# A nanobody against the strand and helix of RaiA

The site considered here on the ribosome-associated translation inhibitor RaiA, from Sphingobacteriales bacterium UPWRP_1, combines an N-terminal strand, a loop and the face of a helix. Backbone groups, aliphatic side chains and charges lie close together, so a binder must cover nonpolar surface while finding partners for the polar groups it shields from water.

Target sequence: MKITIQSVQFTAAQPLLDFVERKVSKLGLYFDRITDAEVYLTLDNKSSHIKDKVAKIKLNLPGEQMIATETNKVFEEAVDAAVESLKKQIERYKDKIRQQ

Starting nanobody: QVQLVESGGGLVQAGGSLRLSCTASGRTSSLYSMAWFRQAPGKERDRVSAIFLSSDATWYHDSVKGRFTISRDNAKNTVYLQMNSLKPEDTAVYYCAAQDESGSGGSGKYAYWGQGTQVTVSS

Folding the sequences together gives this model.
């Protein structure tokens, strides 16, 4: 599984990159049909909310794509929430292909 | 102990390309990630790209995204930085750096550094 991490308009600290890599690489172990993952970390500076750290994770599978976008006041929490959302999407996908 | 040796620096005109290489030797199985840093005179040392050695996960600084590509050859313990569409502001000493296993209390720290290779981009 190929992983790309992008911090848009800021330099992500190395501990954050380490955290993202660990969390997202585990998704490849969780579901081995993922071919690549794209992670986008952005700051929503125009939001009126204190939660301005956005994590978007896009998973590509053969013929399929899954996306989760989560916002929090800490990037690590946004990443965790996005990963949990993707796990739920993966389980729905597995159920769908079992009915075929 | 790990040694890092950079090569491929030099003088190039704006719009040109260079490919940097970093070869790791010694106890390389303990390495977690590798990165390229650069430092221009009077500036702080900045990370321009990183790669995680088990997953091949990559990161790029916004100033180089779309122009620079980090890659590796596991068989040669070598990491590359392909630098395209070079600009005068890319002029710096480029350093290869590596992290040990992420389980240490020094998370986010680069334990090993090369001696640097000069890249000069003329207008």
């Amino acid at each position: 599984m190929k992983i790309t991490i992008q911090s848009v308009q800021f330099t992500a600290a190395q501990p954050l990159l380490d955290f993202v890599e660990r969390k997202v690489s585990k998704l490849g172990l969780y579901f081995d049909r993922i071919t690549d993952a794209e992670v986008y970390l952005t700051l929503d500076n125009k939001s009126s909310h204190i939660k301005d750290k956005v994590a978007k994770i896009k998973l590509n599978l053969p013929g399929e794509q899954m996306i989760a976008t989560e916002t929090n006041k800490v990037f690590e929490e946004a990443v965790d929430a996005a990963v949990e959302s993707l796990k739920k999407q993966i389980e729905r996908y597995k159920d769908k292909i079992r009915q075929q | 102990q790990v040694q890092l040796v950079e090569s491929g620096g030099g003088l190039v005109q704006a719009g040109g390309s260079l490919r940097l290489s970093c070869t790791a030797s010694g106890r390389t199985s303990s390495l977690y990630s590798m990165a390229w840093f650069r430092q221009a005179p009077g500036k702080e040392r900045d990370r321009v790209s990183a790669i995680f050695l088990s997953s091949d996960a990559t990161w790029y600084h916004d100033s180089v995204k779309g122009r620079f590509t980090i890659s590796r050859d596991n068989a040669k313990n070598t990491v590359y930085l392909q630098m395209n569409s070079l600009k005068p502001e890319d002029t710096a000493v480029y350093y290869c750096a590596a992290q040990d296993e992420s389980g240490s209390g020094g998370s986010g720290k680069y334990a090993y550094w090369g001696q640097g290779t000069q890249v000069t981009v003329s207008s």

All structures and outcomes are computed predictions, and none has been confirmed by experiment. Numbering runs sequentially along each chain and follows no antibody scheme. Residues named here with numbers up to 25 belong to the target, and the rest to the binder. Each mutant is made from the baseline, the best design so far, and its replacements are carried forward only if it improves on that design.

## CDR2 between strand and helix

In S55D/S102D, two binder serines become aspartates. Ser55 in CDR2 forms a hydrogen bond to the target's Glu21, while Ser102 in CDR3 makes no steady contact. With both replacements in place, predicted binding falls sharply, and the complex cannot be modelled with confidence. A carboxylate at position 55 would probably repel Glu21 where a hydroxyl could donate to it, but the two changes cannot be separated.

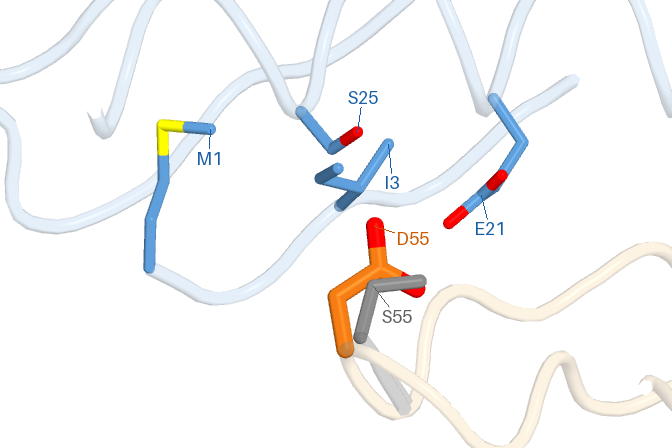
S55D is overlaid on the baseline pose near Ile3, Glu21 and Ser25, with the old side chain gray, the new one orange and target residues blue. Throughout, dashed lines are the polar contacts of just the one model drawn; a bond that most other predictions lack is treated as absent in the text.

W59F replaces a binder tryptophan that packs against Ile5, Thr11 and Leu17 and forms a hydrogen bond to Ser7. The computed effect on target engagement is a large reduction. Phe59 still meets Ile5 and Leu17 but loses Thr11 and Ser7. The binder's His61 also loses its hydrogen bond to Thr11, although Tyr60 gains a backbone bond to Ile5. The site appears to use both the breadth of the indole and its NH donor.

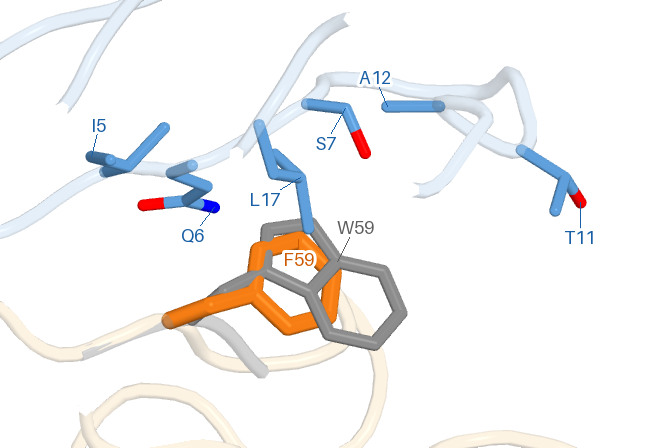
W59F is shown among the target's Ile5, Ser7, Thr11 and Leu17.

A57E/S102E alters Ala57, which rests against the target's Ile3, together with the noncontacting Ser102. Set against the baseline, this mutant is predicted to be far inferior, and it yields no reliable pose. Glutamate at 57 would put bulk and charge beside a hydrocarbon side chain, a plausible cause, though position 102 may contribute.

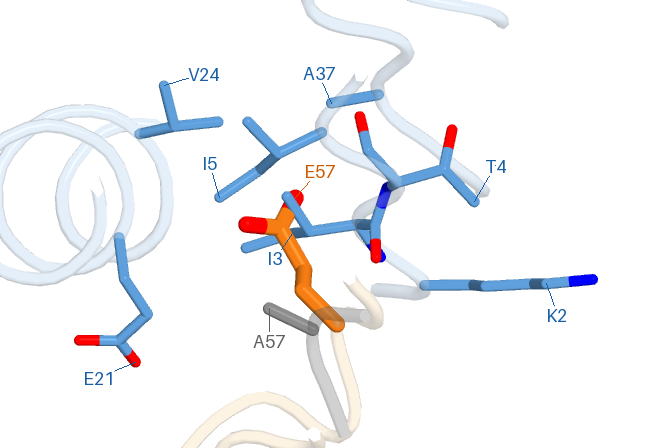
A57E is overlaid on the baseline pose near the target's Ile3, Ile5 and Glu21.

## The polar face of the helix

Y32R/F52Y changes two binder rings. Tyr32 in CDR1 packs on Asp18 and forms a hydrogen bond to Glu21, while Phe52 in CDR2 lies against Leu17, Asp18 and Glu21. If the binder acquires both replacements, the complex is predicted to be more stable, and this mutant becomes the baseline.

Arg32 forms a salt bridge with Glu21, packs on Asp18 and bonds to its backbone, though it sits near the like charge of the target's Arg22. Tyr52 keeps the ring's packing and adds hydrogen bonds to Gln14, Asp18 and the backbone of Leu17 and Asp18. The binder's Gln99 gives up its contacts with Gln14. Both new side chains seem suited to an acidic, polar helix, and neither can be credited alone.

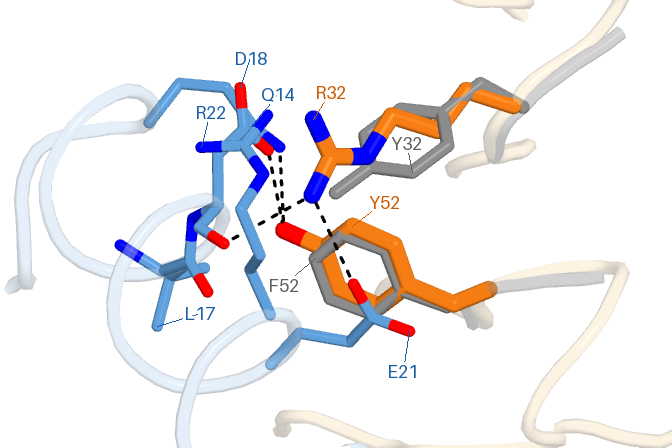
Y32R and F52Y are shown beside the target's Gln14, Leu17, Asp18, Glu21 and Arg22.

S33Y/Y110L concerns the binder residues around the target's Gln14, which Ser33 only grazes and Tyr110 engages through packing and a hydrogen bond. Under these replacements, the modelled interface becomes weaker. Tyr33 packs on Gln14 and Gln99 regains a hydrogen bond to it, but Leu110 scarcely reaches it, and Arg32 loses its contacts with Asp18 and Glu21. The new ring may disturb its neighbor in CDR1, although neither replacement is tested alone.

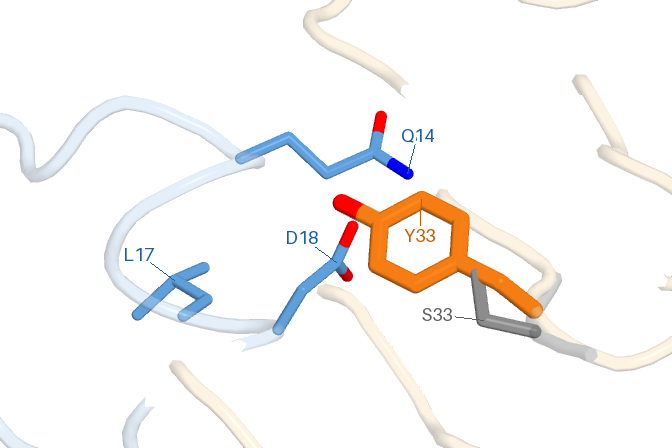
S33Y is shown near the target's Gln14, Leu17 and Asp18.

Y110I removes the same Gln14-binding tyrosine while leaving Ser33 intact. Given this replacement, the mutant is expected to roughly equal the baseline, and Tyr110 stays. Ile110 makes no steady contact, and Tyr52 loses its bond to the Leu17 backbone, while the binder's Arg47 gains packing on Gln14. Tyr110 thus seems dispensable, which casts some suspicion on Tyr33 in the preceding mutant, though isoleucine and leucine need not behave alike.

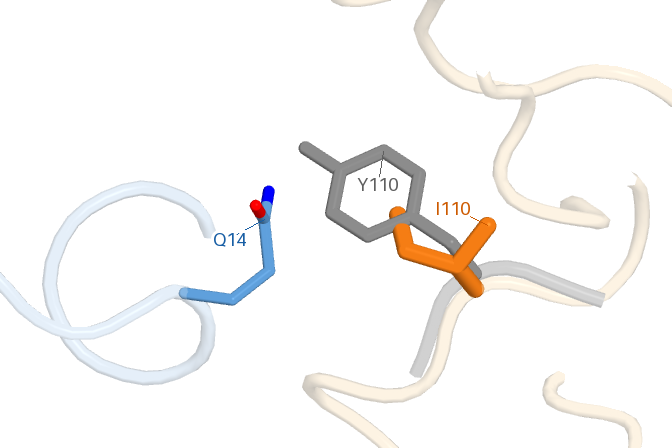
Y110I is shown beside the target's Gln14.

S55F exchanges the binder hydroxyl that bonds to Glu21 for a phenyl ring. With it in place, predicted binding falls steeply, and no credible pose emerges. Phenylalanine is much larger than serine and, like aspartate, lacks a side-chain donor for a carboxylate. Both mutants are consistent with a need for a small donor here.

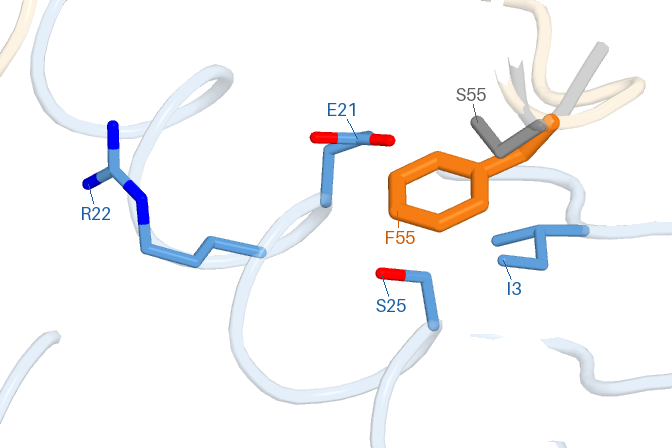
S55F is overlaid on the baseline pose near the target's Ile3, Glu21, Arg22 and Ser25.

## The strand edge and its surroundings

W59Y offers a phenol in place of the indole that contacts the target's Ile5, Ser7, Thr11 and Leu17. The predicted effect is reduced engagement relative to the baseline. Tyr59 keeps the hydrogen bond to Ser7 and the packing on Ile5 and Leu17, and the binder's Thr58 and Tyr60 gain contacts along the strand, but the ring no longer covers Thr11. Comparison with phenylalanine, tested on an earlier baseline, suggests that a donor recovers part of tryptophan's contribution and the larger ring supplies the rest.

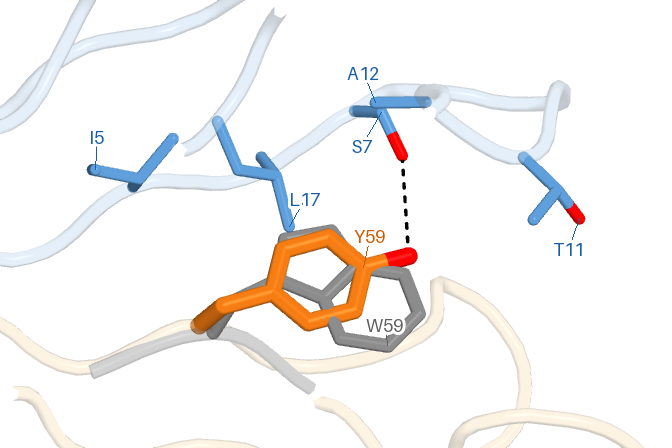
W59Y is shown among the target's Ile5, Ser7, Thr11 and Leu17.

A57G deletes the binder methyl group that packs on Ile3. Compared with the baseline, its computed binding is far inferior. Gly57 hardly reaches Ile3. The loss probably reflects unfilled space, and perhaps added flexibility next to Thr58, whose backbone pairs with the target strand.

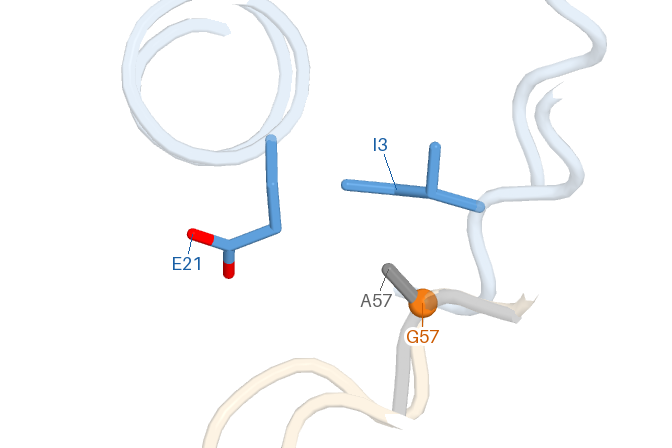
A57G is shown near the target's Ile3 and Glu21.

A57V instead enlarges that methyl group beside Ile3 to a branched side chain. Once the binder acquires it, the complex is expected to be less stable. Val57 touches Ile3, Ile5 and Glu21, so a wider set of contacts is no guarantee of a better fit. It may crowd the gap between strand and helix or press hydrocarbon against the Glu21 carboxylate.

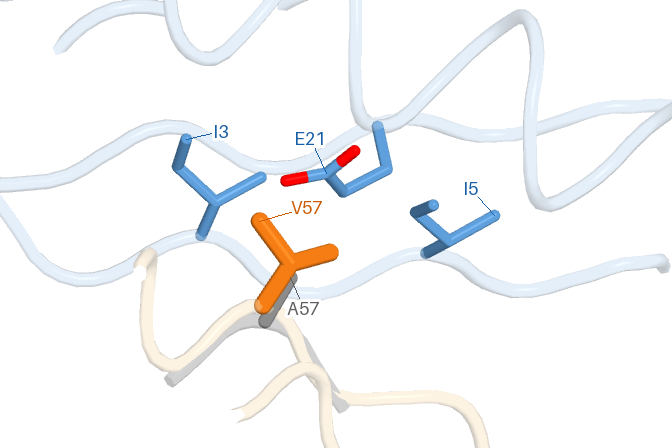
A57V is shown among the target's Ile3, Ile5 and Glu21.

Across the interface in CDR3, Q99N shortens a glutamine that forms a hydrogen bond to the target's Asp18. Under this replacement, the predicted interface becomes much weaker, and the binder can no longer be placed with confidence. The amide is retained, so the likely problem is reach, asparagine being one methylene shorter.

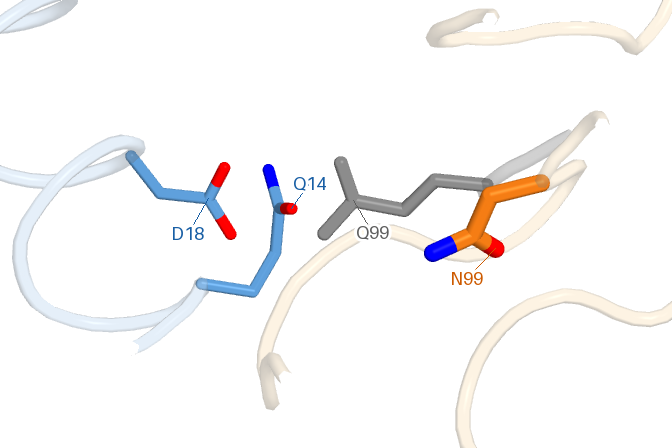
Q99N is shown near the target's Gln14 and Asp18.

T58I alters a binder residue that pairs with Ile3 and Ile5 through backbone hydrogen bonds. The mutant is expected to match the baseline and is not carried forward. Ile58 makes the same bonds, presumably because they come from the main chain and both β-branched residues suit an extended conformation.

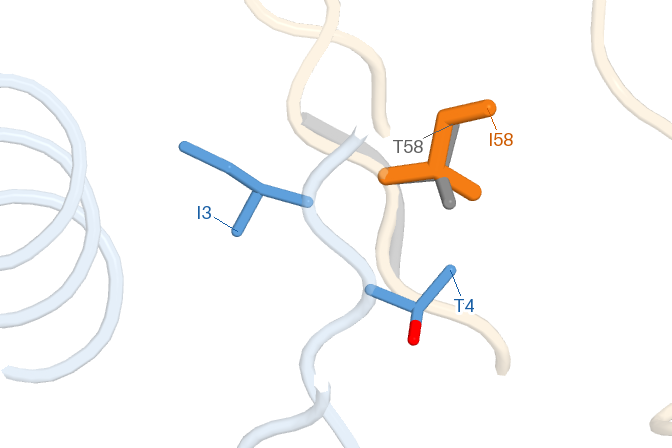
T58I is shown beside the target's Ile3 and Thr4.

D56G removes a CDR2 carboxylate from a residue that only brushes the target's Ile3. With it in place, predicted binding rises, and Gly56 joins the baseline. The glycine is just as marginal a partner for Ile3, so the contacts do not explain the gain. It may ease a turn in the loop or remove a charge unfavorable to the acidic helix.

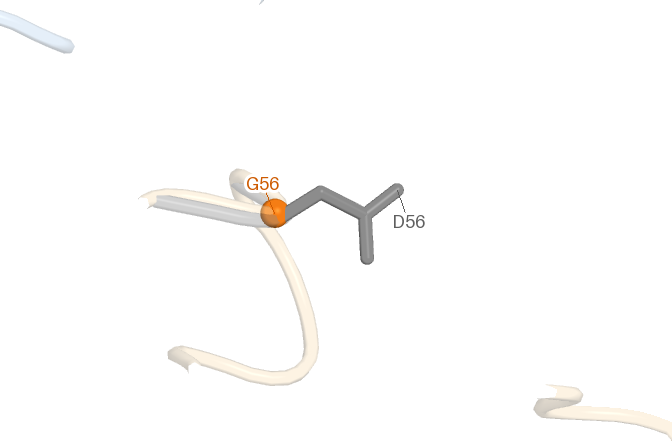
D56G is shown in close-up, with no target residue near enough to be drawn.

## The loops around Asp18 and Glu21

S104Y places an aromatic ring at a CDR3 position where serine has no steady target contact. The computed effect is improved engagement, and the replacement is carried forward. Tyr104 packs on Asp18 and forms a hydrogen bond to Glu21, while the backbone of the binder's Gly105 bonds to Asp18. Arg32 loses its contacts with both acids, including the salt bridge. CDR3 appears to take over this patch, with a ring for cover and a hydroxyl for the carboxylate.

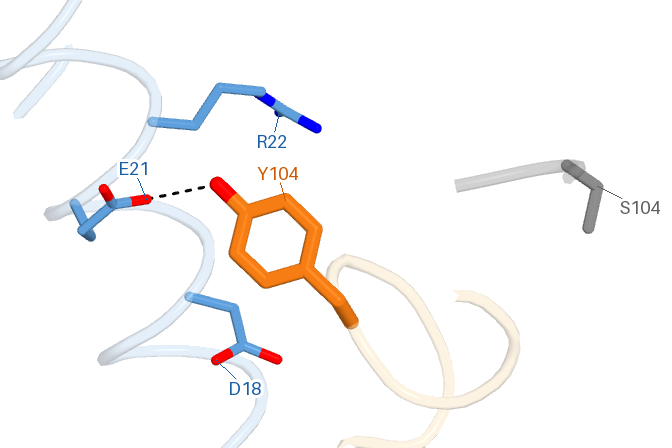
S104Y is shown near the target's Asp18, Glu21 and Arg22, with the previous binder overlaid on the new pose.

A57P substitutes a ring for the alanine that rests on Ile3. Set against the baseline, the mutant is predicted to be inferior. Pro57 packs on Ile3 and Glu21, and the binder's Asp62 and Tyr104 gain packing on Val8 and Glu21, respectively. As with valine, extra bulk may fit poorly, and proline also constrains the backbone just before the strand pairing.

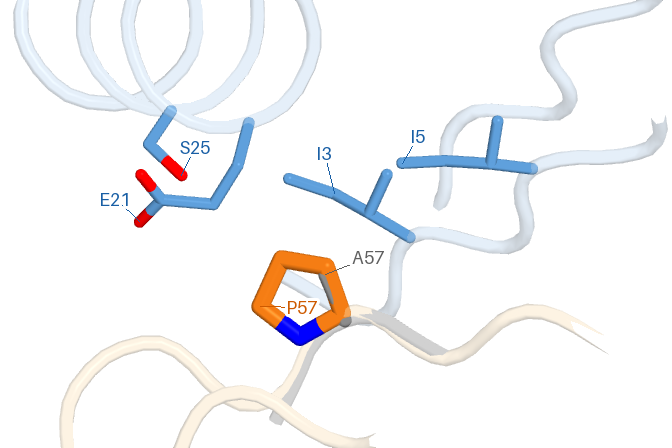
A57P is shown among the target's Ile3, Ile5, Glu21 and Ser25.

Y52R replaces the binder tyrosine that packs on Leu17, Asp18 and Glu21 and makes hydrogen bonds to Gln14, Asp18 and the helix backbone. Should the binder acquire it, the complex is predicted to be far less stable, and no dependable pose is found. Although arginine complements the nearby acids in charge, it probably cannot reproduce the rigid aromatic packing that phenylalanine and tyrosine share.

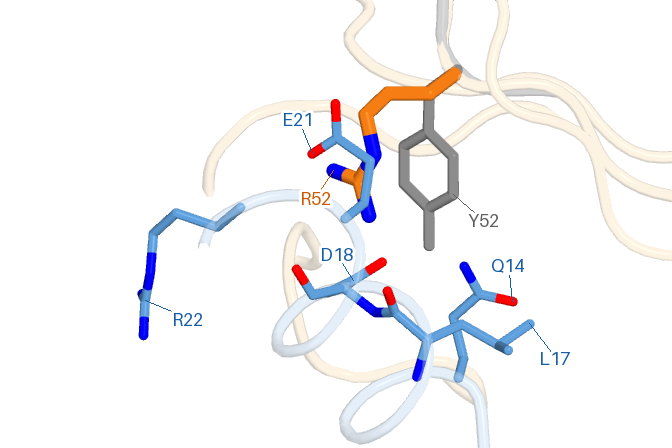
Y52R is overlaid on the baseline pose near the target's Gln14, Leu17, Asp18 and Glu21.

Q99N is now made on the baseline carrying Gly56 and Tyr104, where Gln99 still bonds to the target's Asp18. Under it, the modelled interface becomes much weaker. Asn99 has no steady contact and the pose shifts, breaking the contacts of Tyr52 with the Leu17 backbone, Trp59 with Ile5 and His61 with Thr11. The full length of glutamine seems to help hold the whole binder in register.

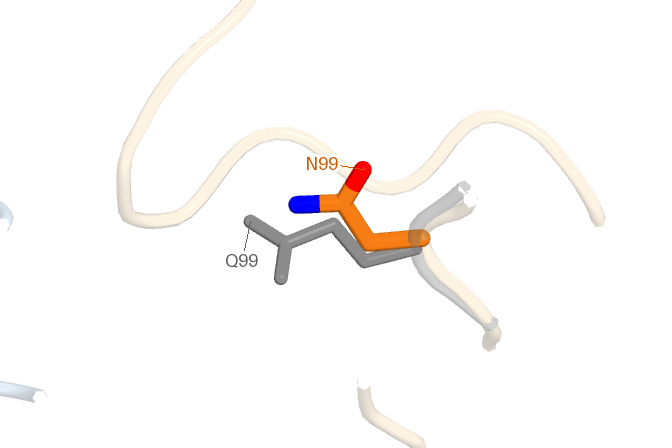
Q99N is shown with the previous binder overlaid on the new pose and no target residue near enough to be drawn.

A57K puts a long, positive side chain where alanine packs on Ile3. Given this replacement, the mutant is expected to fall far short of the baseline, and its pose is too uncertain to interpret. Any attraction to Glu21 is apparently outweighed by the cost of fitting a large, charged group into this space.

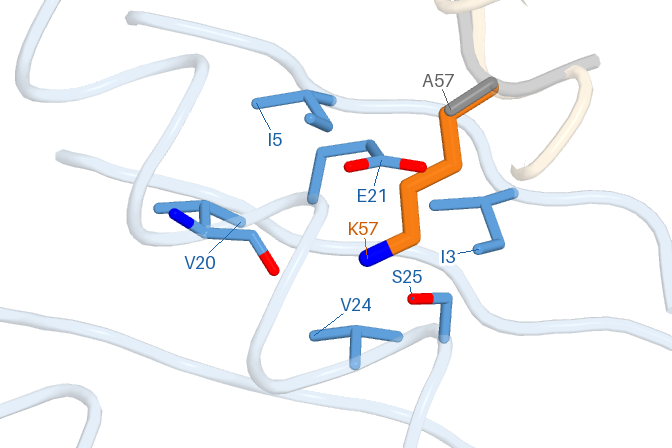
A57K is overlaid on the baseline pose near the target's Ile3, Ile5, Glu21 and Val24.

G105N adds an amide side chain to the binder glycine whose backbone bonds to Asp18. With it in place, predicted binding stays about level, and the baseline is unchanged. Asn105 loses that bond and only skims the target's Arg22, while Tyr104 gains packing and a backbone hydrogen bond with Arg22. The loop seems to trade one set of contacts for a comparable one.

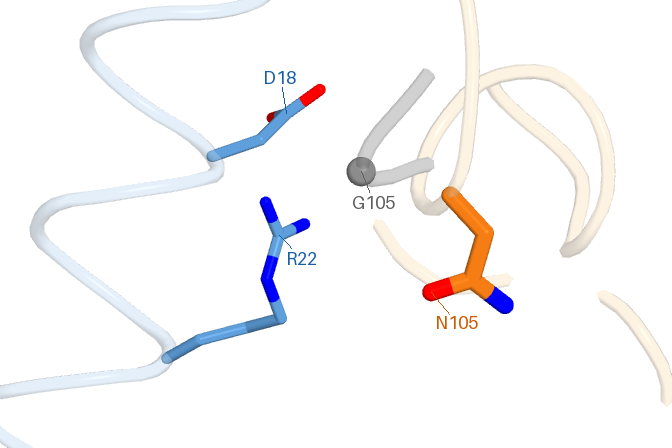
G105N is shown near the target's Asp18 and Arg22.

## The assembled interface

The best design carries Y32R/F52Y/D56G/S104Y. Its interface is modelled with confidence, and it is predicted to bind far better than the starting nanobody.

Final sequence: QVQLVESGGGLVQAGGSLRLSCTASGRTSSLRSMAWFRQAPGKERDRVSAIYLSSGATWYHDSVKGRFTISRDNAKNTVYLQMNSLKPEDTAVYYCAAQDESGYGGSGKYAYWGQGTQVTVSS

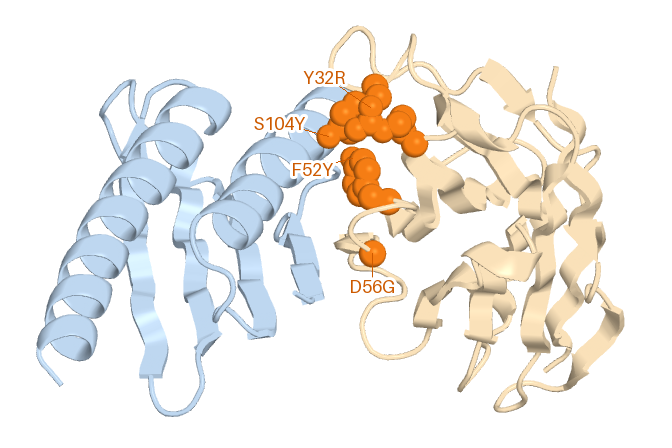
The final complex shows the target in pale blue, the binder in pale orange and the side chains that differ from the start as orange spheres.

Along the target strand, the predictions favor backbone pairing through binder position 58, where threonine and isoleucine serve equally, flanked by two closely fitted residues. Position 57 prefers alanine against Ile3, and position 59 prefers tryptophan to cover Ile5, Thr11 and Leu17 while bonding to Ser7. Glycine is favored over aspartate at 56. The framework residues Arg47, His61, Asp62 and Lys65 add hydrogen bonds between the target's Gln6 and Gln14, though none is tested by replacement.

On the helix, the predictions favor neutral donors around Asp18 and Glu21: tyrosines at 52 and 104, a small serine at 55 and a full-length glutamine at 99. Positions 105 and 110 tolerate some change. The separate value of Arg32 is uncertain, since it enters together with Tyr52 and makes no steady contact in the final complex. The changes to avoid are smaller rings at 59, any loss or gain of bulk at 57, a shorter amide at 99, arginine at 52, and a large ring or, probably, an acid at 55.